Biochemist: The target is dihydroorotate dehydrogenase from Bacillales: MPSLLVVGADHLGNMPEQLANIGFDDVMHLSGRKSQSVRKGIPEKIDAVLVLTDYINHNLTKVIKQQAKDQELPIYYAKRSWCSVQKALCSCEHVCKFMEN

The starting antibody Fv, numbered sequentially along each chain, is: VH: EVQLVESGGGLVQPGGSLRLSCAASGFTFKDYNMNWVRQAPGKGLEWVGEIKAKLDSYTTHYAESVKGRFTISRDDSKNSLYLQMNSLKTEDTAVYYCARLNDYVGGYRYVNQNQVPWGQGTTVTVSS VL: DIVMTQTPLSLSVTPGQPASISCKSSQSLLDSEGYNSLNWVLQKPGQSPQRLIYEASNRVSGVPDRFSGSGSGTDFTLKISRVEAEDVGVYYCMQYRSGYTFGQGTKLEIK

Predicted complex (target, then binder):
Amino acid sequence: MPSLLVVGADHLGNMPEQLANIGFDDVMHLSGRKSQSVRKGIPEKIDAVLVLTDYINHNLTKVIKQQAKDQELPIYYAKRSWCSVQKALCSCEHVCKFMEN
Amino acid sequence: EVQLVESGGGLVQPGGSLRLSCAASGFTFKDYNMNWVRQAPGKGLEWVGEIKAKLDSYTTHYAESVKGRFTISRDDSKNSLYLQMNSLKTEDTAVYYCARLNDYVGGYRYVNQNQVPWGQGTTVTVSS
Amino acid sequence: DIVMTQTPLSLSVTPGQPASISCKSSQSLLDSEGYNSLNWVLQKPGQSPQRLIYEASNRVSGVPDRFSGSGSGTDFTLKISRVEAEDVGVYYCMQYRSGYTFGQGTKLEIK
């Protein structure tokens, strides 16, 4: 099962359960209000990054984008609605095929 | 499967030294904080110390009862955790466990937690 | 240091009946994001400890739903709605807000 890092929002509410239902049951979260100065890389276990664009500090977005690029991780962007998240993760054929395995 | 296996326990005299090892497998060891916890015979669990993951700069923290006498280290290339125990006292007699006590690293939180592995423990006896 | 106080220290329960264990901390366990830095751990006889509850109220995967955690700040409770024979052992609360501290443990036995 792939490991997903969700970046953004203070709390994820029901999103972890919804992600598990589409195959992401190994999820880590970083609050969108964290200071950029505490970022030291993305955990090696992470296979993909999802950024919640409407609940994230702009400087954190820049840091996470660069770290994902440096670690060759796929990065996806969505608003914090389930519809938007589902479209971001499942509209990309590569992500959906990755999840079907 | 996730495994933690402690070794290096034994009988030692007060004032002596002993080095414990913990071999980890089945998970990305370098991403996790690691801890030593001990349990004296017939007693409860007592935290000994922690070494943070690389993302938190490998910082160490110790219980007051062992500070200055015990040193925790890790070797991420060998998936190994160590506890160097010096100036041992009879009250250090316990089973020592290697454990992941929390999975928060670098500000990241694990939102669905599986069973967190503890080792089987290794016994240290400090006796005259 | 944060002191963790459990009550009771020993509990004898008829199978099928509820059990409740209290854990109180000397300082708030709320972190800056509003999460409680409190886990519940079970050590079954002859076994290594295992985590049951994290962040005060979330069950670890595979833990039966008869286990529930509640509380916030300084007062926390672990409840077992219907005790089964396999639930025997020693239950510990553990704080990780500042260092790590275990409560004294609560030994659960079947009558």

Structural biologist: Every verdict on binding here is computed from the interfaces of predicted structures, so neither structures nor outcomes are measured.

Biochemist: What happens in the first round, with VH D103G?

Structural biologist: Predicted affinity rises, and this becomes the working design. The aspartate, in CDR-H3, only grazes target M28, and glycine has no lasting contact. Further along the loop, however, VH V111 gains contact with target M28 and H29. Dropping a charge near a nonpolar side chain, or adding backbone freedom, may let the loop settle more closely.

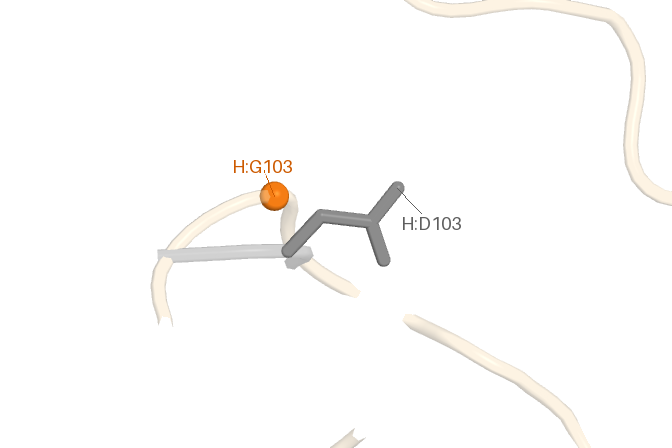
VH D103G, with old side chains gray and new ones orange; target residues, blue in these close-ups, are too distant to appear here. Throughout, dashed lines are the polar contacts of just the one model drawn; a bond that most other predictions lack is treated as absent in the text.

Biochemist: And VH G107D + VL E33N?

Structural biologist: The modelled interface improves, and both substitutions are carried forward. Where glycine only brushed the target, VH D107 lies against target K34 and S37 and hydrogen-bonds to S37. In CDR-L1, VL E33N gives up a salt bridge to target K34, leaving faint contacts. Elsewhere, VH D56 gains a salt bridge to target K40, while VL Y35 loses its hydrogen bond to target H11. An acid may be better placed on CDR-H3, but this round cannot apportion the credit.

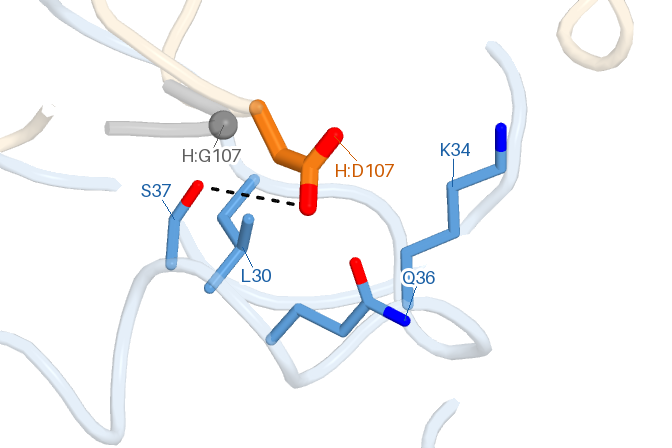
VH G107D beside target L30, K34, Q36 and S37.

Biochemist: What does VH D107T do at that same position?

Structural biologist: It brings a large predicted loss, so aspartate stays. Threonine still hydrogen-bonds to target S37 but loses the contact with K34, and the salt bridge between VH D56 and target K40 disappears. I infer that hydrogen bonding alone is insufficient here, and that this lysine-rich stretch favors a negative charge.

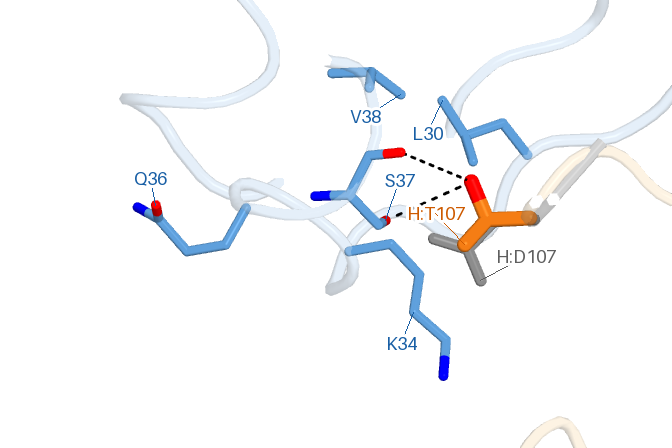
VH D107T with target L30, K34, Q36, S37 and V38.

Biochemist: How about VH L55A, in CDR-H2?

Structural biologist: That is a poorer predicted binder, and leucine is retained. Leucine rests against target K40 and G41, whereas alanine scarcely reaches K40. Much of a lysine side chain is hydrocarbon, so the longer leucine probably supplies useful nonpolar contact.

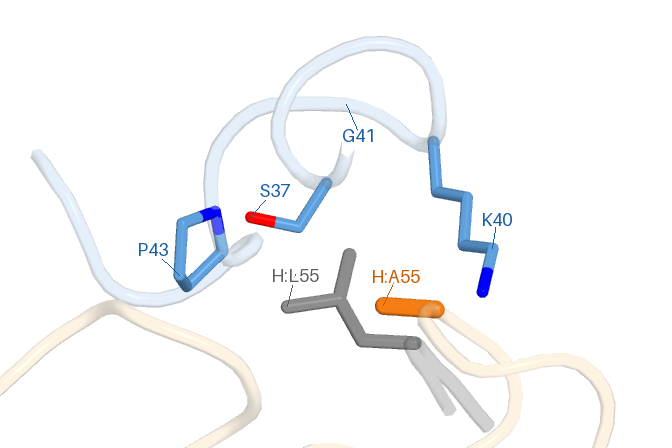
VH L55A near target S37, K40, G41 and P43.

Biochemist: What comes of VH Q113R, in CDR-H3?

Structural biologist: A predicted gain, and it joins the working design. Glutamine has no stable partner, while arginine reaches A20 on a target helix. VH R109 also adds a hydrogen bond and close contact with target H29, and VH D107 bonds to the backbone of target S37, although contacts from VH L55 to target G41 and VH V111 to target M28 lapse. The longer side chain may help seat the whole loop.

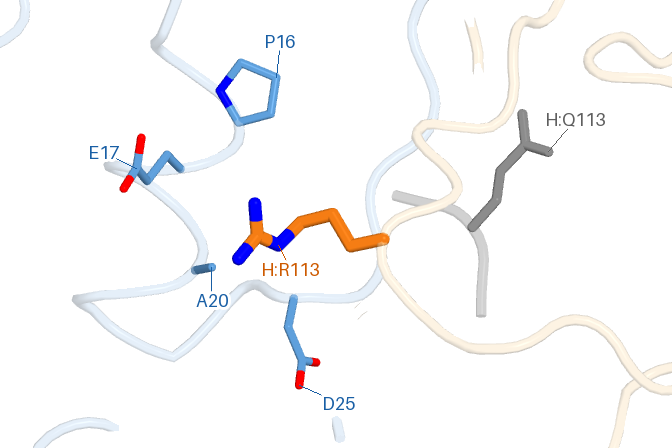
VH Q113R with target P16, E17, A20 and D25.

Biochemist: And VH R109F, in the same loop?

Structural biologist: Predicted affinity falls sharply, so arginine remains. Phenylalanine preserves the main-chain hydrogen bond with target H29 but loses arginine's additional hydrogen bond and packing there. VL Y35 picks up contacts with that histidine without making up the difference. The site seems to suit a flexible hydrogen-bond donor better than a rigid nonpolar ring.

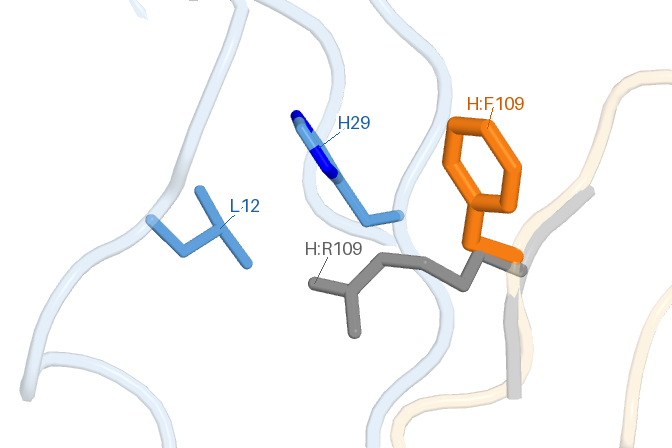
VH R109F beside target L12 and H29.

Biochemist: What about VH Q115P?

Structural biologist: Predicted affinity is essentially unchanged, and the working design keeps glutamine. Neither residue engages the target steadily from this end of CDR-H3, and the loop apparently tolerates proline's restricted backbone.

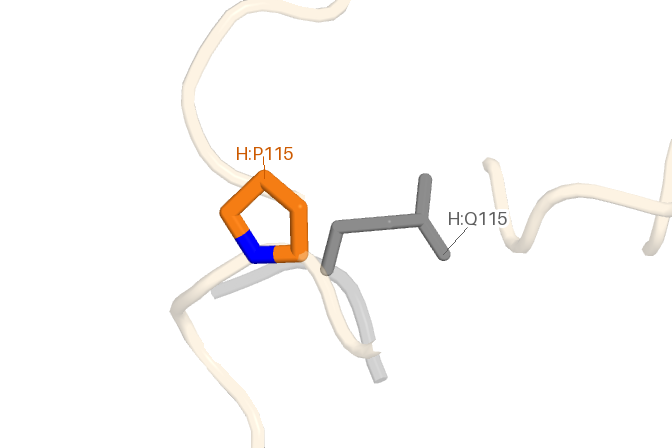
VH Q115P, with no target residue near enough to draw.

Biochemist: How does VL S32D fare, in CDR-L1?

Structural biologist: It is about as good a predicted binder, and is not adopted. Serine hydrogen-bonds to target K34, while aspartate instead uses its backbone to bond to target R33. One polar contact seems to replace another, and the added charge forms no salt bridge despite its basic neighbors.

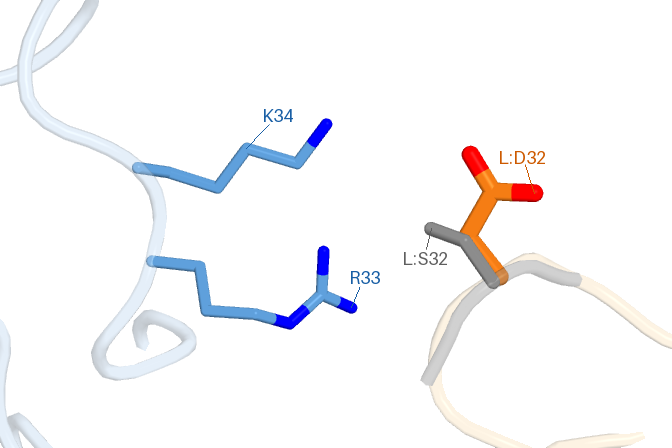
VL S32D next to target R33 and K34.

Biochemist: What is the result of VH G103D + VL G99L?

Structural biologist: The modelled interface deteriorates badly, and both are discarded. Neither VH 103 nor VL 99, in CDR-L3, holds a target contact before or after. Yet VH T28 and D31 lose packing against target K45, as does VH R109 against target H29. The effect looks indirect, perhaps through loop shape. Restoring the aspartate reverses an earlier predicted gain, but the leucine's share is unknown.

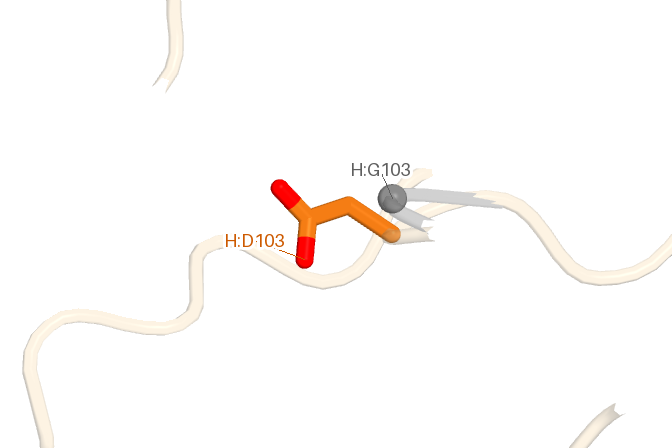
VH G103D, with no target residue within drawing range.

Biochemist: And VH G103D + VH Y110F?

Structural biologist: The pair is expected to hurt, so neither is kept. Aspartate again finds no partner, and phenylalanine lies against target M28 just as tyrosine does. What disappears is the packing and additional hydrogen bond between VH R109 and target H29. That packing is lost in both rounds that restore aspartate, which suggests a shared cause, though the cost of removing the tyrosine hydroxyl is not isolated.

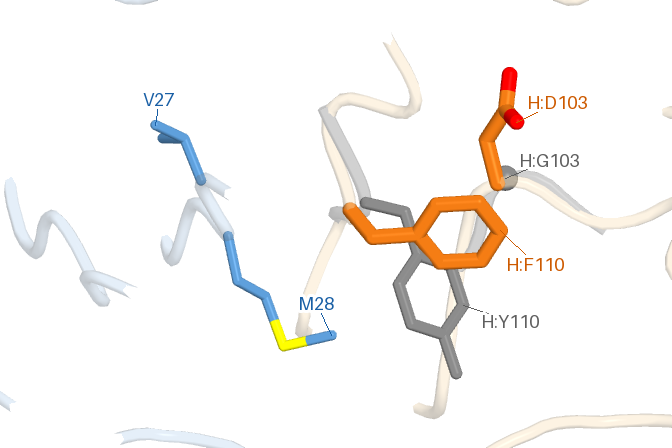
VH Y110F and VH G103D with target V27 and M28.

Biochemist: What happens with VH K30Y + VH V111Y?

Structural biologist: Predicted affinity falls steeply, and the working design stands. In CDR-H1, tyrosine replaces the lysine's salt bridge to target E44 with a hydrogen bond. VH Y111 keeps valine's contacts with target P16 and V27, including the main-chain bond to V27, and also reaches L12 and H29. Meanwhile, VH R109 loses its packing and additional bond to target H29. The lost charge pair, competition for the histidine, or both could outweigh a new salt bridge from VH R113 to target E17.

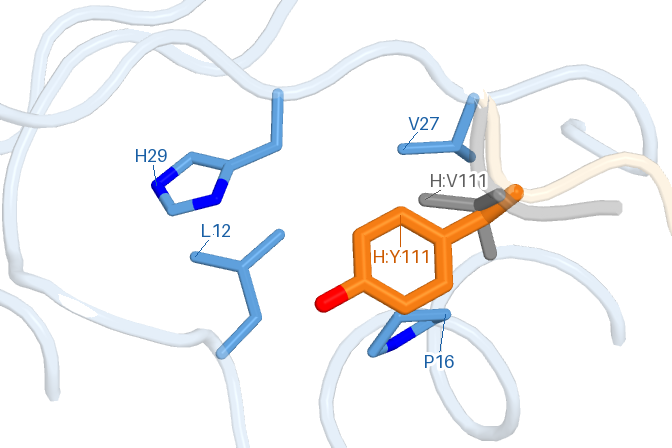
VH V111Y among target L12, P16, V27 and H29.

Biochemist: How about VH K52R + VL N33F?

Structural biologist: That gives a predicted loss, and neither is retained. VH 52, in CDR-H2, makes no persistent target contact with either side chain. VL F33 turns asparagine's glancing contacts into packing against target S31 and a bond from its own backbone to target H11. The contacts don't explain the loss, and either substitution could be responsible.

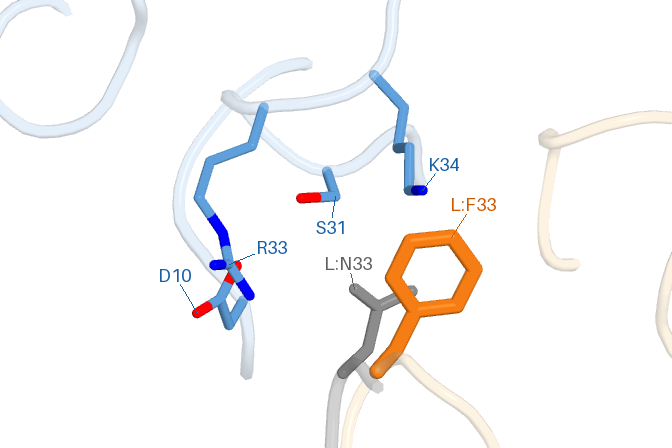
VL N33F near target D10, S31, R33 and K34.

Biochemist: And VH R113I + VL Y35K?

Structural biologist: This is a much poorer predicted binder, so both are dropped. Isoleucine touches target P16 instead of A20. The lysine, in CDR-L1, stays against target H11 and bonds to it and to the D10 backbone, but loses tyrosine's bond to the target L12 backbone. VH D107 also loses its bond to the backbone of target S37, and VH T28 parts from target K45. The new local contacts may come at the expense of the wider fit.

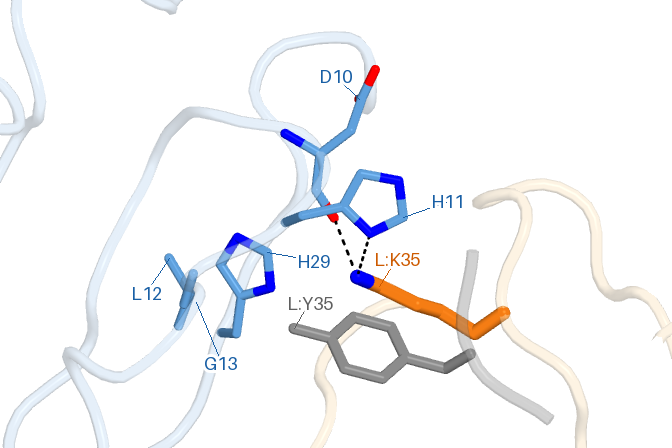
VL Y35K with target D10, H11, L12, G13 and H29.

Biochemist: What does VH Y110W do?

Structural biologist: The modelled interface deteriorates, and tyrosine stays. Tryptophan extends beyond target M28 to D26, V27, K45 and I46. However, VH D31 loses its contacts with target P43 and E44, including a hydrogen bond to the E44 backbone. The bigger ring plausibly gains its footprint by displacing CDR-H1.

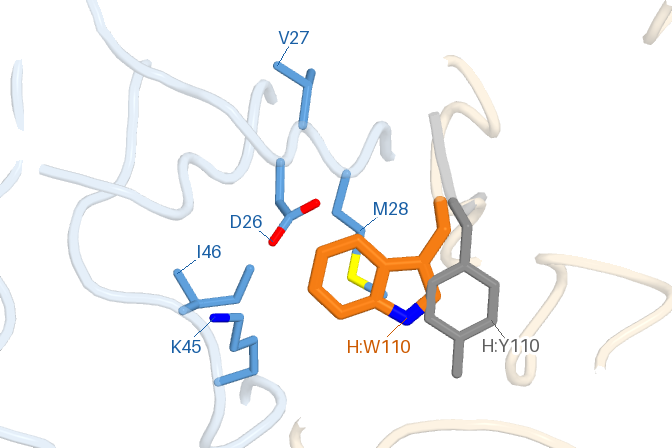
VH Y110W with target D26, V27, M28, K45 and I46.

Biochemist: What about VL N33H?

Structural biologist: Predicted affinity holds about level, so asparagine remains. Both side chains merely skim the target around D10, H11 and S31, which suggests that neither contributes much there.

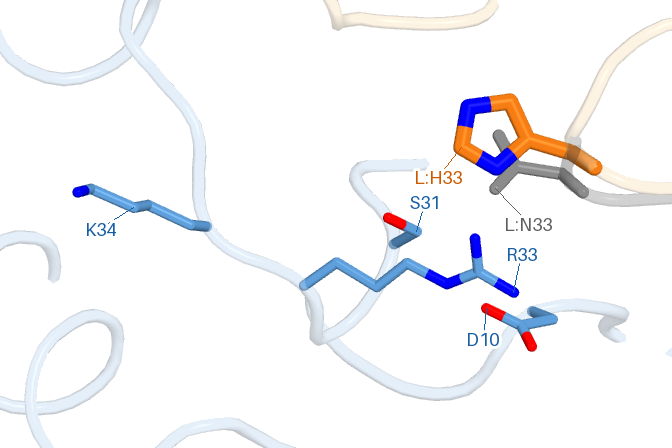
VL N33H beside target D10, S31, R33 and K34.

Biochemist: How does VH Y108A fare, in CDR-H3?

Structural biologist: It is expected to hurt greatly, and is not taken forward. Tyrosine nestles among target L5, M28, L30, S37, V38 and P43 and hydrogen-bonds to the G41 backbone. Alanine retains only M28, and VH T28 and D31 lose contacts too. Tyrosine appears to be an anchor, its ring covering a largely hydrophobic patch while its hydroxyl can satisfy a polar group at the rim.

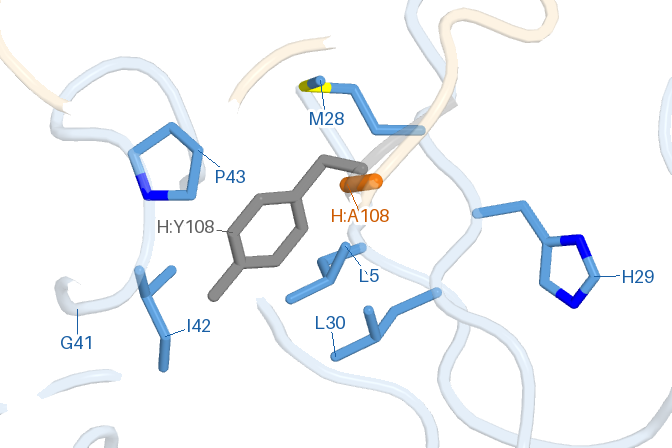
VH Y108A with target L5, M28, H29, L30, G41, I42 and P43.

Biochemist: And VH K30D + VL Y35W?

Structural biologist: The predicted loss is large, and both are rejected. Aspartate loses lysine's salt bridge to target E44, which may now repel it, and neighboring VH D31 loses its hold on target P43 and E44. Tryptophan trades tyrosine's contacts with target H11 and L12 for H29, L30, S31 and a bond to the D10 backbone. The charge reversal is a plausible cause, but the two effects cannot be separated.

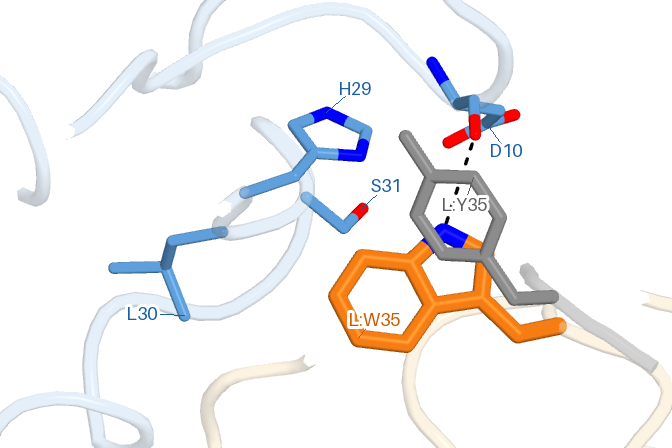
VL Y35W, with the old binder laid onto the new pose, near target D10, H29, L30 and S31.

Biochemist: Which design is best overall?

Structural biologist: The working design carrying VH D103G + VH G107D + VH Q113R + VL E33N. It is a far better predicted binder than the start, and its interface is modelled with confidence.

Its sequence is: VH: EVQLVESGGGLVQPGGSLRLSCAASGFTFKDYNMNWVRQAPGKGLEWVGEIKAKLDSYTTHYAESVKGRFTISRDDSKNSLYLQMNSLKTEDTAVYYCARLNGYVGDYRYVNRNQVPWGQGTTVTVSS VL: DIVMTQTPLSLSVTPGQPASISCKSSQSLLDSNGYNSLNWVLQKPGQSPQRLIYEASNRVSGVPDRFSGSGSGTDFTLKISRVEAEDVGVYYCMQYRSGYTFGQGTKLEIK

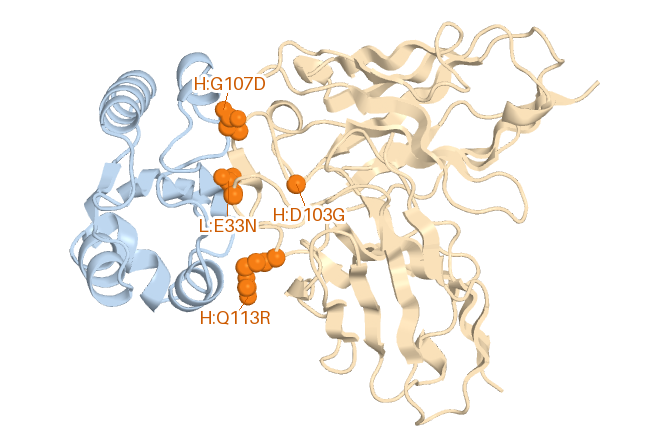
The whole final complex, with the target pale blue, the binder pale orange and side chains that differ from the start as orange spheres.

Biochemist: So what does this target want from a binder?

Structural biologist: The predictions favor a CDR-H3 that pairs its backbone with the target strand at V27 and H29, through VH V111 and R109. Around that pairing, they favor tyrosine at VH 108 for the hydrophobic patch, arginine at VH 109 for target H29, and tyrosine at VH 110 against target M28. They also prefer aspartate at VH 107 beside target K34 and S37, arginine at VH 113 reaching target A20, and glycine over aspartate at VH 103.

Outside that loop, VH T28, K30, D31 and Y32 hold the target's P43 to K45 segment, and leucine suits VH 55 against target K40. Lysine at VH 30, valine at VH 111 and tyrosine at VL 35 look worth preserving, although that evidence comes from paired substitutions. VH 115, VL 32 and VL 33 each tolerate a single substitution without predicted benefit.

The predictions argue against shrinking VH Y108 or L55 to alanine, removing the charged side chains at VH 107 or 109, and adding bulk just to touch more target. A larger residue can gain contacts of its own while other residues lose theirs.